# Designing a nanobody against an RNA-binding S4 domain protein

The target is an RNA-binding S4 domain-containing protein from Thalassotalea.

Target sequence: MTIEIEVSSQPIELYKLLKIANLVSGGGEAKIVITEGYVYLNGEPEFQKRKKIFHQDIVQFNGEEIQLICFQAPSSPQKKKKLIGEHSTSKPSNSMQIKGGRKKISL

Starting nanobody, numbered sequentially along the chain: DVQLVESGGGLVQAGGSLGLSCAASGTIGSLNSMGWYRQAPGKQREMVATSYSAGITDYADSAKGRFTISRDNAKNTVYLQMNSLKPEDTAVYYCNYRDPHPTRPGDNYWGQGTQVTVSS

In silico complex, binder last:
Amino acid sequence: MTIEIEVSSQPIELYKLLKIANLVSGGGEAKIVITEGYVYLNGEPEFQKRKKIFHQDIVQFNGEEIQLICFQAPSSPQKKKKLIGEHSTSKPSNSMQIKGGRKKISL
Amino acid sequence: DVQLVESGGGLVQAGGSLGLSCAASGTIGSLNSMGWYRQAPGKQREMVATSYSAGITDYADSAKGRFTISRDNAKNTVYLQMNSLKPEDTAVYYCNYRDPHPTRPGDNYWGQGTQVTVSS
Repeated sequence: MTIEIEVSSQPIELYKLLKIANLVSGGGEAKIVITEGYVYLNGEPEFQKRKKIFHQDIVQFNGEEIQLICFQAPSSPQKKKKLIGEHSTSKPSNSMQIKGGRKKISL
Repeated sequence: DVQLVESGGGLVQAGGSLGLSCAASGTIGSLNSMGWYRQAPGKQREMVATSYSAGITDYADSAKGRFTISRDNAKNTVYLQMNSLKPEDTAVYYCNYRDPHPTRPGDNYWGQGTQVTVSS
């Protein structure tokens, strides 16, 4: 089940997203679990705690799956090497794909 | 499974000190955290201090400079030394053990809680 977390700006750094989502108790834990390879970004382990996370990116940790939702344009360039294909960015697809709870967080 | 045994707590006057301890037993993961959260009446439970098996600690802003968490890995025990206590520190303090997993829900255990009351 994917939980949507809505934020007011993008990108946000991976370790901050884990804290906002209450997946870690603090920045120390976030650093440890990321550097140990426990956190997945879009299906691949991510080791950089300051990795930029953009709208619709999916982060997995500790049996939780969260998707970042942000309707504001990014403040920095997004790298899309893994998403060149037709990854779903359509509004209608978003409305039909989530059955879990939705959590809104303003930054 | 992990079992937690808490001790400490009680009543103390403002400016005083208290120590808490929490011993974990059972199947202890290699990458774990232990620490304390607290909950005052009408408030959300909040992190106070957390010690990670990798040697890192996190403190809430309200605890920095007054509280010290320490860990004895041989006994799987964490200690919270609380100094310069204020009435605002009055709460039930809960020991927490977490053992995250990359792809499955990790373990998350809570103690029964101990009351800390700071009188003015």

All structures here are predictions, and each effect comes from comparing computed interfaces rather than from measurement.

## L31I

What happens when the binder's Leu31, in CDR1, becomes its isomer isoleucine? The replacement is expected to reduce affinity. Leu31 rests against the target's helical Ile32 and Glu36 and loop residue Tyr38, whereas the candidate has no reliably predicted binding mode. Isoleucine branches closer to the backbone, so shape may matter here as well as hydrophobicity. The starting design remains the baseline.

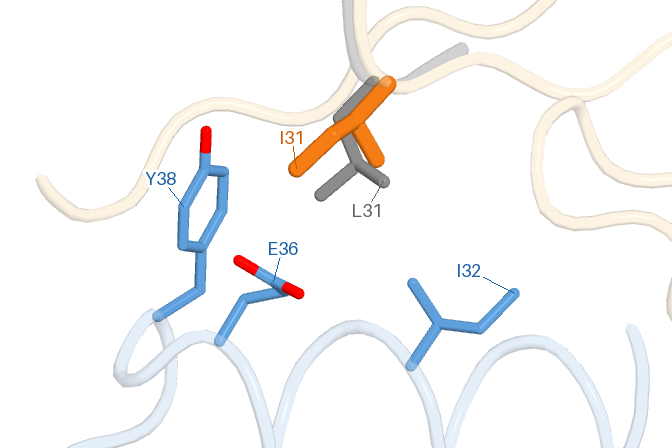
L31I, with the old side chain in gray, the new one in orange and the target's Ile32, Glu36 and Tyr38 in blue. Dashes in these pictures mark polar contacts in a single prediction; some don't hold up in repeat predictions, and the text doesn't count them.

## G106K

How does lysine fare in place of Gly106 in the binder's CDR3? Computed binding goes down. The glycine backbone hydrogen-bonds to the target's Asn62, but with lysine the complex cannot be modelled with confidence. Glycine may allow a bend or close approach that a long side chain obstructs, and it stays.

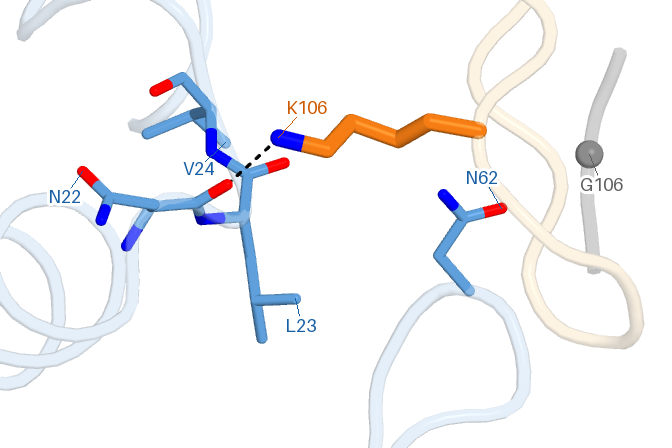
G106K beside the target's Asn22, Leu23, Val24 and Asn62.

## L31I/A54I/R98H

What comes of changing all three CDRs at once? This candidate is expected to reduce affinity and is set aside. In the baseline, Leu31 and Ala54 both touch the target's Ile32, while Arg98 forms a salt bridge with its Glu29 and a hydrogen bond to its Leu23 backbone. The candidate's placement is uncertain. Shorter, mostly neutral histidine is probably a poor substitute for arginine, but L31I is already unfavorable alone, so the other replacements cannot be judged.

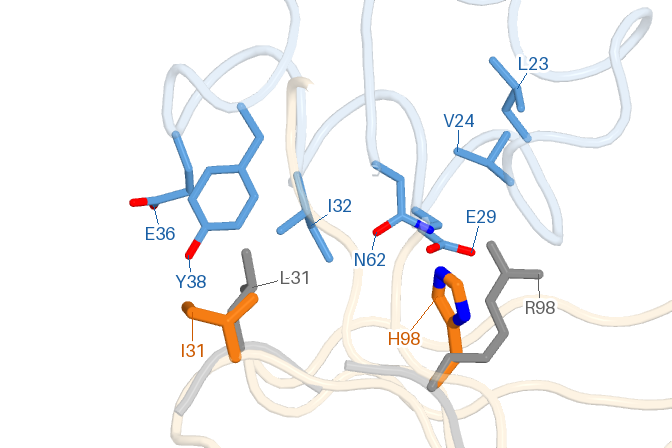
L31I and R98H laid onto the earlier design's pose, with the target's Leu23, Glu29, Ile32, Glu36 and Tyr38.

## T50L

What does leucine do in place of Thr50 in the binder's CDR2? Computed binding goes up. Threonine only grazes the target's loop residue Ser25, while the longer leucine packs against it, plausibly filling spare room.

Other binder residues adjust. Tyr37 takes over from Tyr52 in hydrogen-bonding to Ser25, Arg98 gains packing against the target's Glu29, and Ile56 leaves the target's Gly28. T50L joins the baseline.

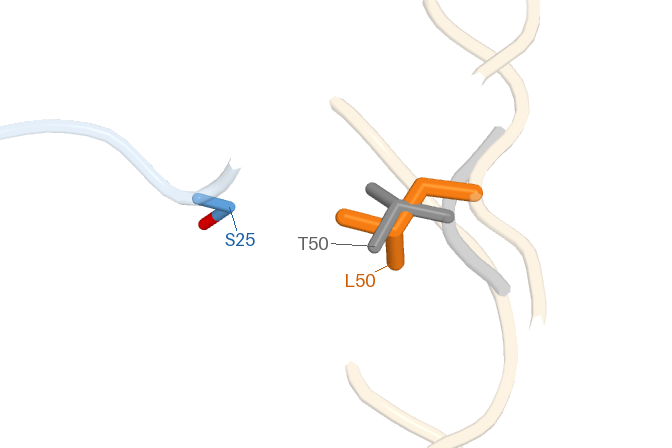
T50L next to the target's Ser25.

## L31F/R104W/G106Y

How does the binder respond to aromatic rings in CDR1 and CDR3? The candidate is expected to reduce affinity sharply and is dropped. The baseline has Leu31 against the target's helix and Tyr38, Arg104 lightly touching its Asn62 and Gly63, and the Gly106 backbone bonded to Asn62. With the rings, no dependable arrangement emerges. Crowding is plausible, though no single replacement can be blamed.

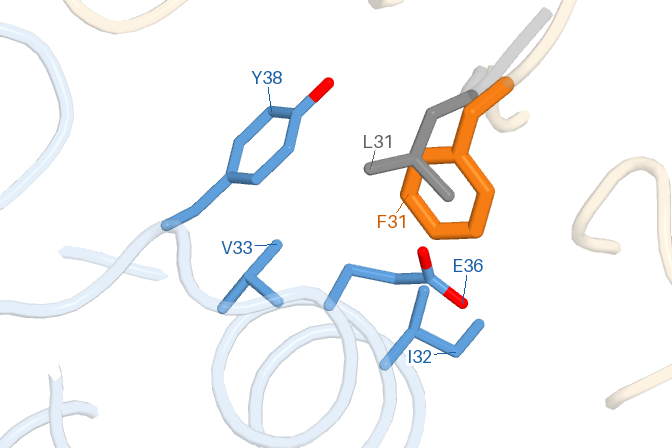
L31F laid onto the earlier design's pose, with the target's Ile32, Val33, Glu36 and Tyr38.

## P100F

What if Pro100, in the binder's CDR3, becomes phenylalanine? The replacement is expected to enhance affinity. Proline packs against the target's Phe61 in the baseline. Phenylalanine keeps that contact and also reaches Glu29, Val33 and Tyr38, suggesting that a large nonpolar ring suits this largely hydrophobic patch between helix and strand.

The binder's Leu31 now meets Val33, Pro102 meets the target's Tyr40, and Tyr52 gains a hydrogen bond to Glu29. Its Tyr37 loses the bond to Ser25, and Tyr52 and Asp58 lose their contacts with the target's Gly28. The baseline now carries T50L/P100F.

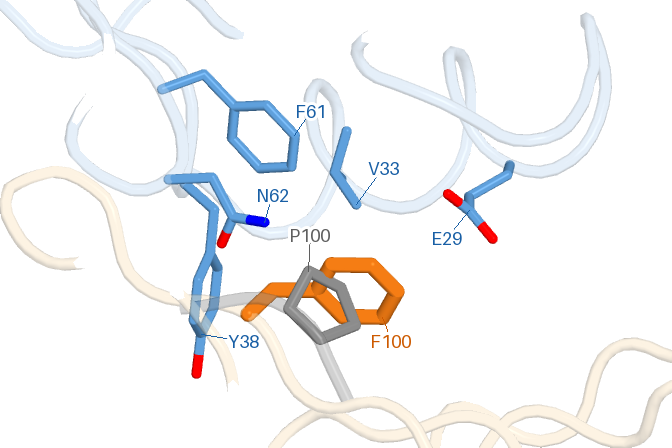
P100F among the target's Glu29, Val33, Tyr38, Phe61 and Asn62.

## R98Y

What is the effect of tyrosine at the binder's Arg98 in CDR3? Computed binding drops steeply. Arginine pairs with Glu29 on the target's helix, and the tyrosine candidate has no trustworthy docked structure. A neutral ring cannot form that salt bridge, which probably helps position the binder. Arg98 is retained.

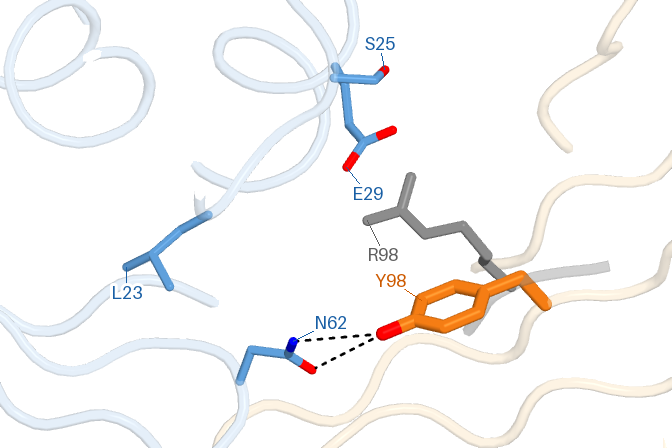
R98Y near the target's Leu23, Ser25, Glu29 and Asn62.

## F100H

How does histidine compare with the binder's Phe100? It is expected to reduce affinity greatly. Phenylalanine lies against the target's Glu29, Val33, Tyr38 and Phe61, whereas histidine leaves the binder's position unresolved. Its smaller, polar ring may be costly to bury among these mostly nonpolar neighbors. The baseline is unchanged.

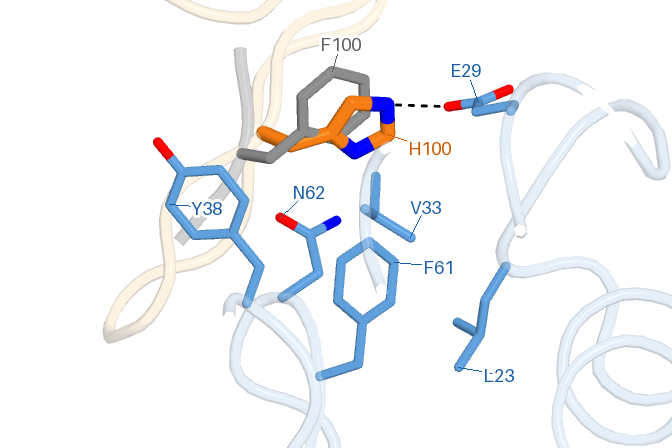
F100H with the target's Glu29, Val33, Tyr38 and Phe61.

## P105L

What follows when leucine replaces Pro105 in the binder's CDR3? Computed binding goes down by a wide margin. Both residues merely brush the target's Asn62 and Gly63, so the contacts do not explain the loss. Proline restricts backbone rotation and may hold the loop in a useful shape. It stays in the baseline.

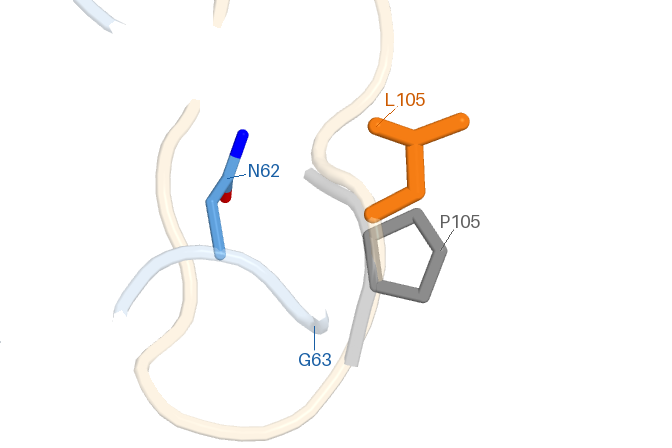
P105L beside the target's Asn62 and Gly63.

## H101Y

Does tyrosine at the binder's His101, also in CDR3, make a difference? Computed binding is essentially unchanged. Both residues hydrogen-bond through their backbone to the target's Asn62, including a bond between the two main chains. That likely explains why either ring is tolerated. With no clear gain, the baseline keeps histidine.

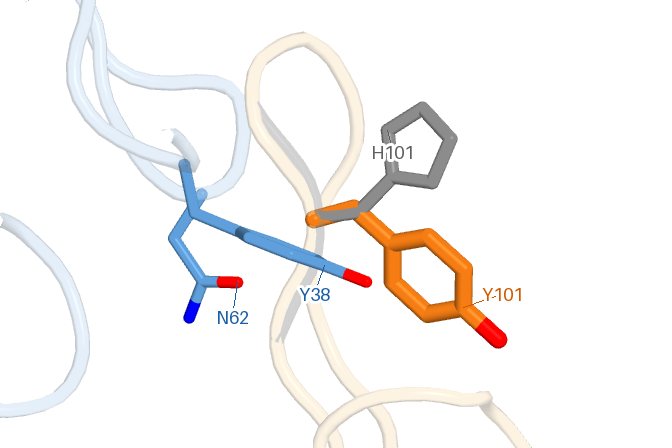
H101Y near the target's Tyr38 and Asn62.

## L31R

What about arginine at the binder's Leu31? This replacement is expected to reduce affinity severely and is not kept. Leucine now contacts the target's Ile32, Val33, Glu36 and Tyr38, and with arginine the prediction settles on no convincing complex. Although Glu36 offers an opposite charge, the site appears to favor leucine's compact nonpolar shape, consistent with the isoleucine result.

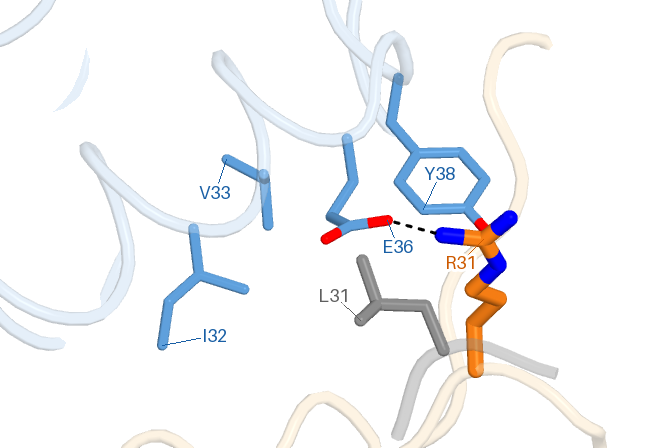
L31R with the target's Ile32, Val33, Glu36 and Tyr38.

## F100S

How does the candidate with serine at binder position 100 perform? Computed binding falls a long way. Phenylalanine spans the target's Glu29, Val33, Tyr38 and Phe61, while the serine candidate cannot be placed reliably. A small polar side chain would probably leave this patch uncovered, and the baseline keeps Phe100.

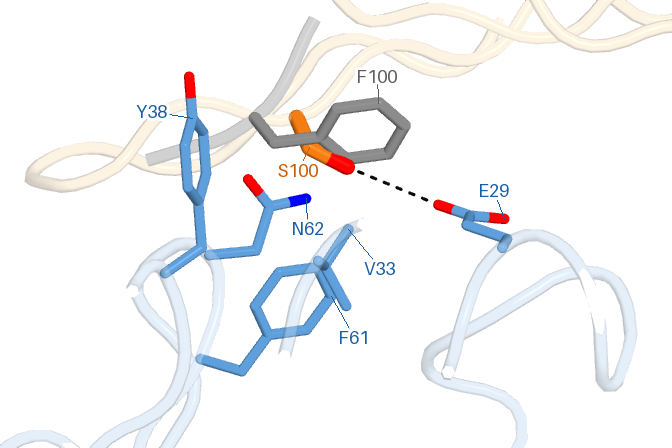
F100S facing the target's Glu29, Val33, Tyr38 and Phe61.

## R104G

What happens if Arg104 in the binder's CDR3 loses its side chain? The replacement is expected to reduce affinity. Arginine and glycine both make a main-chain hydrogen bond to the target's Gly63 backbone, so no lost contact accounts for the decline. Glycine may make the loop too flexible. Arg104 remains.

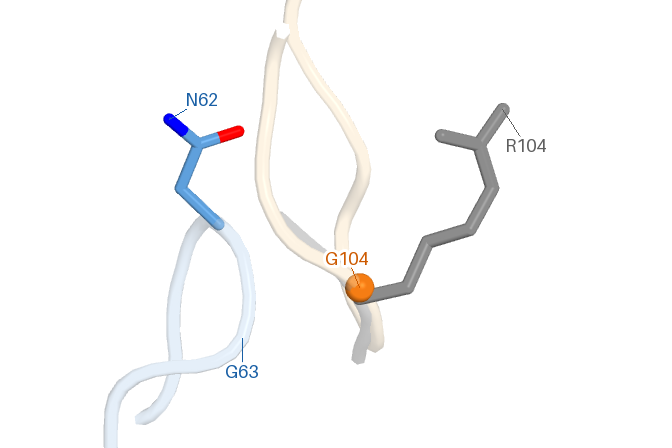
R104G beside the target's Asn62 and Gly63.

## T103V

What changes when the binder's Thr103, in CDR3, becomes the similarly shaped valine? Computed binding holds about level. Threonine just skims the target's Gly63, whereas valine makes a backbone-to-backbone hydrogen bond with it, and the binder's Pro105 packs against it too. These additions bring no clear benefit, though the threonine hydroxyl seems dispensable. The baseline stays as it is.

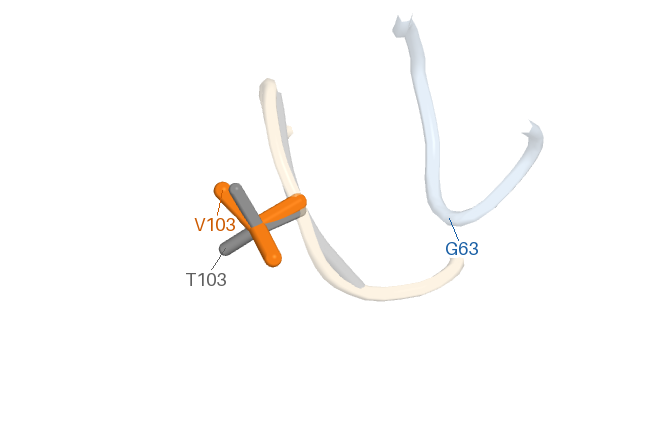
T103V next to the target's Gly63.

## F100Y

What does adding a hydroxyl to the binder's Phe100 do? Computed binding goes down. Tyrosine preserves the packing against the target's Glu29, Val33, Tyr38 and Phe61 and adds a hydrogen bond to Glu29, but the binder's Tyr52 loses its own bond to that glutamate. One bond is thus traded for another, perhaps at the cost of burying a polar group. Phenylalanine is retained.

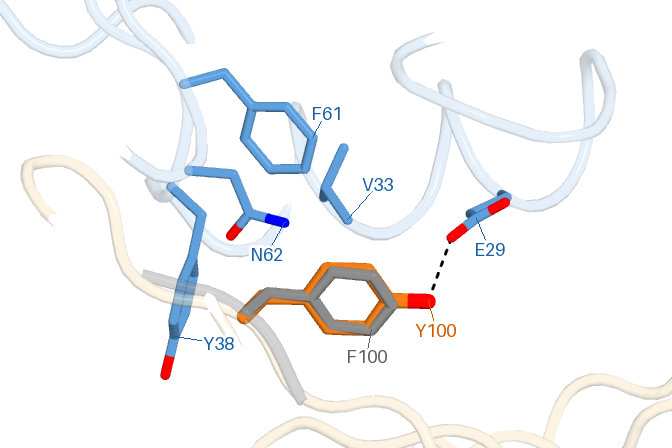
F100Y among the target's Glu29, Val33, Tyr38 and Phe61.

## T103A

And if the binder's Thr103 shrinks to alanine? The candidate is expected to reduce affinity and is not adopted. Either residue makes only glancing contact with the target's Gly63, and the binder's Pro102 actually gains a main-chain hydrogen bond to it. The contacts leave the decline unexplained. Since valine is tolerated, some side-chain bulk may be useful here.

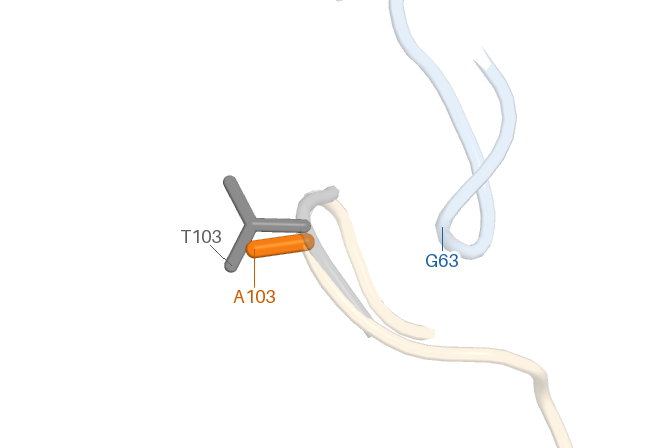
T103A next to the target's Gly63.

## L31M/S33R/F100L

How do two CDR1 replacements and one in CDR3 work together? Computed binding drops heavily, so the baseline stands. The binder's Leu31 and Phe100 both lie against the target's Val33 and Tyr38, while its Ser33 has no consistent partner. The candidate yields no credible binding mode. Methionine and leucine are nonpolar but may fit less well than the residues they replace, and arginine adds bulk and charge. These effects cannot be separated.

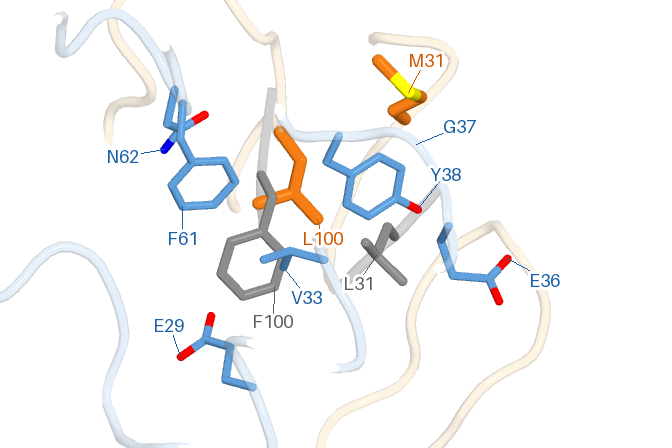
F100L and L31M with the target's Glu29, Val33, Glu36, Tyr38 and Phe61.

## A54T/D58E/T103L

What results from two CDR2 replacements combined with leucine at position 103? This candidate is expected to enhance affinity. The binder's Thr54 packs against the target's Glu36, as alanine did. Glu58 lightly touches the target's Gly28 and Glu29, where the shorter aspartate had no lasting contact. Leu103 reaches the target's strand residue Gln60, whereas threonine only skimmed Gly63.

That longer reach would fit the alanine and valine results, but none of these replacements is tested alone, so the gain belongs to the set. All three are carried forward.

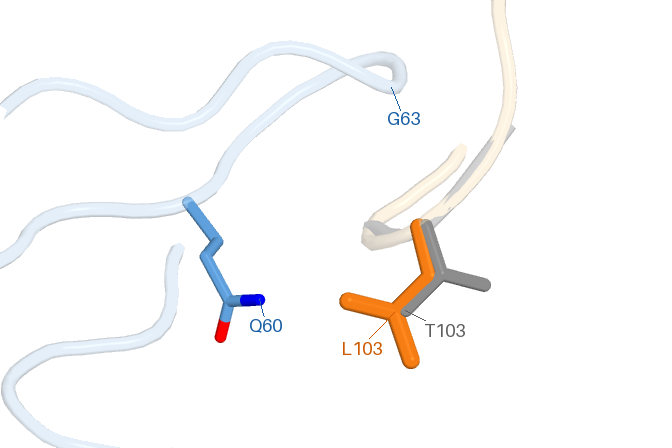
T103L with the target's Gln60 and Gly63.

## The resulting design

The best design carries T50L/A54T/D58E/P100F/T103L. Its interface is confidently modelled, and its computed binding is far above that of the starting nanobody.

Final sequence: DVQLVESGGGLVQAGGSLGLSCAASGTIGSLNSMGWYRQAPGKQREMVALSYSTGITEYADSAKGRFTISRDNAKNTVYLQMNSLKPEDTAVYYCNYRDFHPLRPGDNYWGQGTQVTVSS

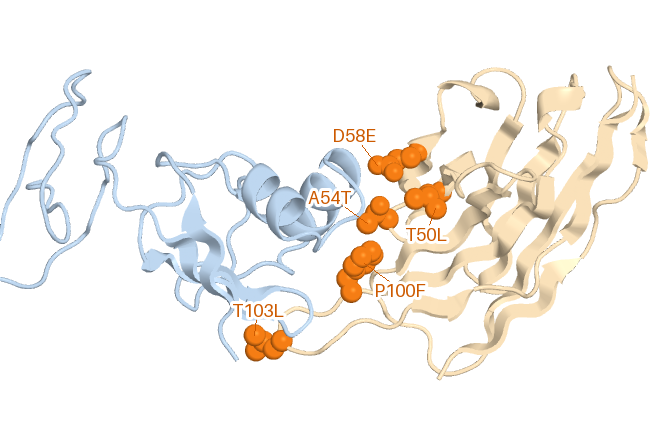
The final complex, with the target in pale blue, the binder in pale orange and the side chains that differ from the start as orange spheres.

## What this target wants from a binder

The predictions favor nonpolar packing against the target's helix and the nearby Tyr38 and Phe61. Phenylalanine is the best residue tried at binder position 100, where it covers Glu29, Val33 and Phe61. Leucine is preferred at position 31, against Val33, Glu36 and Tyr38. In CDR2, Tyr52 and Ile56 pack against the target's Ile32.

The target's Glu29 appears to want a salt bridge from the binder's Arg98, and it also accepts a hydrogen bond from Tyr52. The target's Asn62 and Gly63 engage the CDR3 backbone at His101, Pro102, Arg104 and Gly106, while Pro102 also packs against the target's Tyr38 and Tyr40. Loop shape probably matters here, so the predictions favor keeping Arg104, Pro105 and Gly106. Position 101 tolerates histidine or tyrosine.

Leucine is favored at binder position 50, although its Ser25 contact is not prominent in the final model. Thr54, Glu58 and Leu103 are supported only as a group.

The predictions argue against polar side chains at position 100, isoleucine or arginine at 31, giving up the arginine at 98, and alanine at 103. They also caution against judging a design by new hydrogen bonds alone, since candidates can gain one without any rise in computed binding.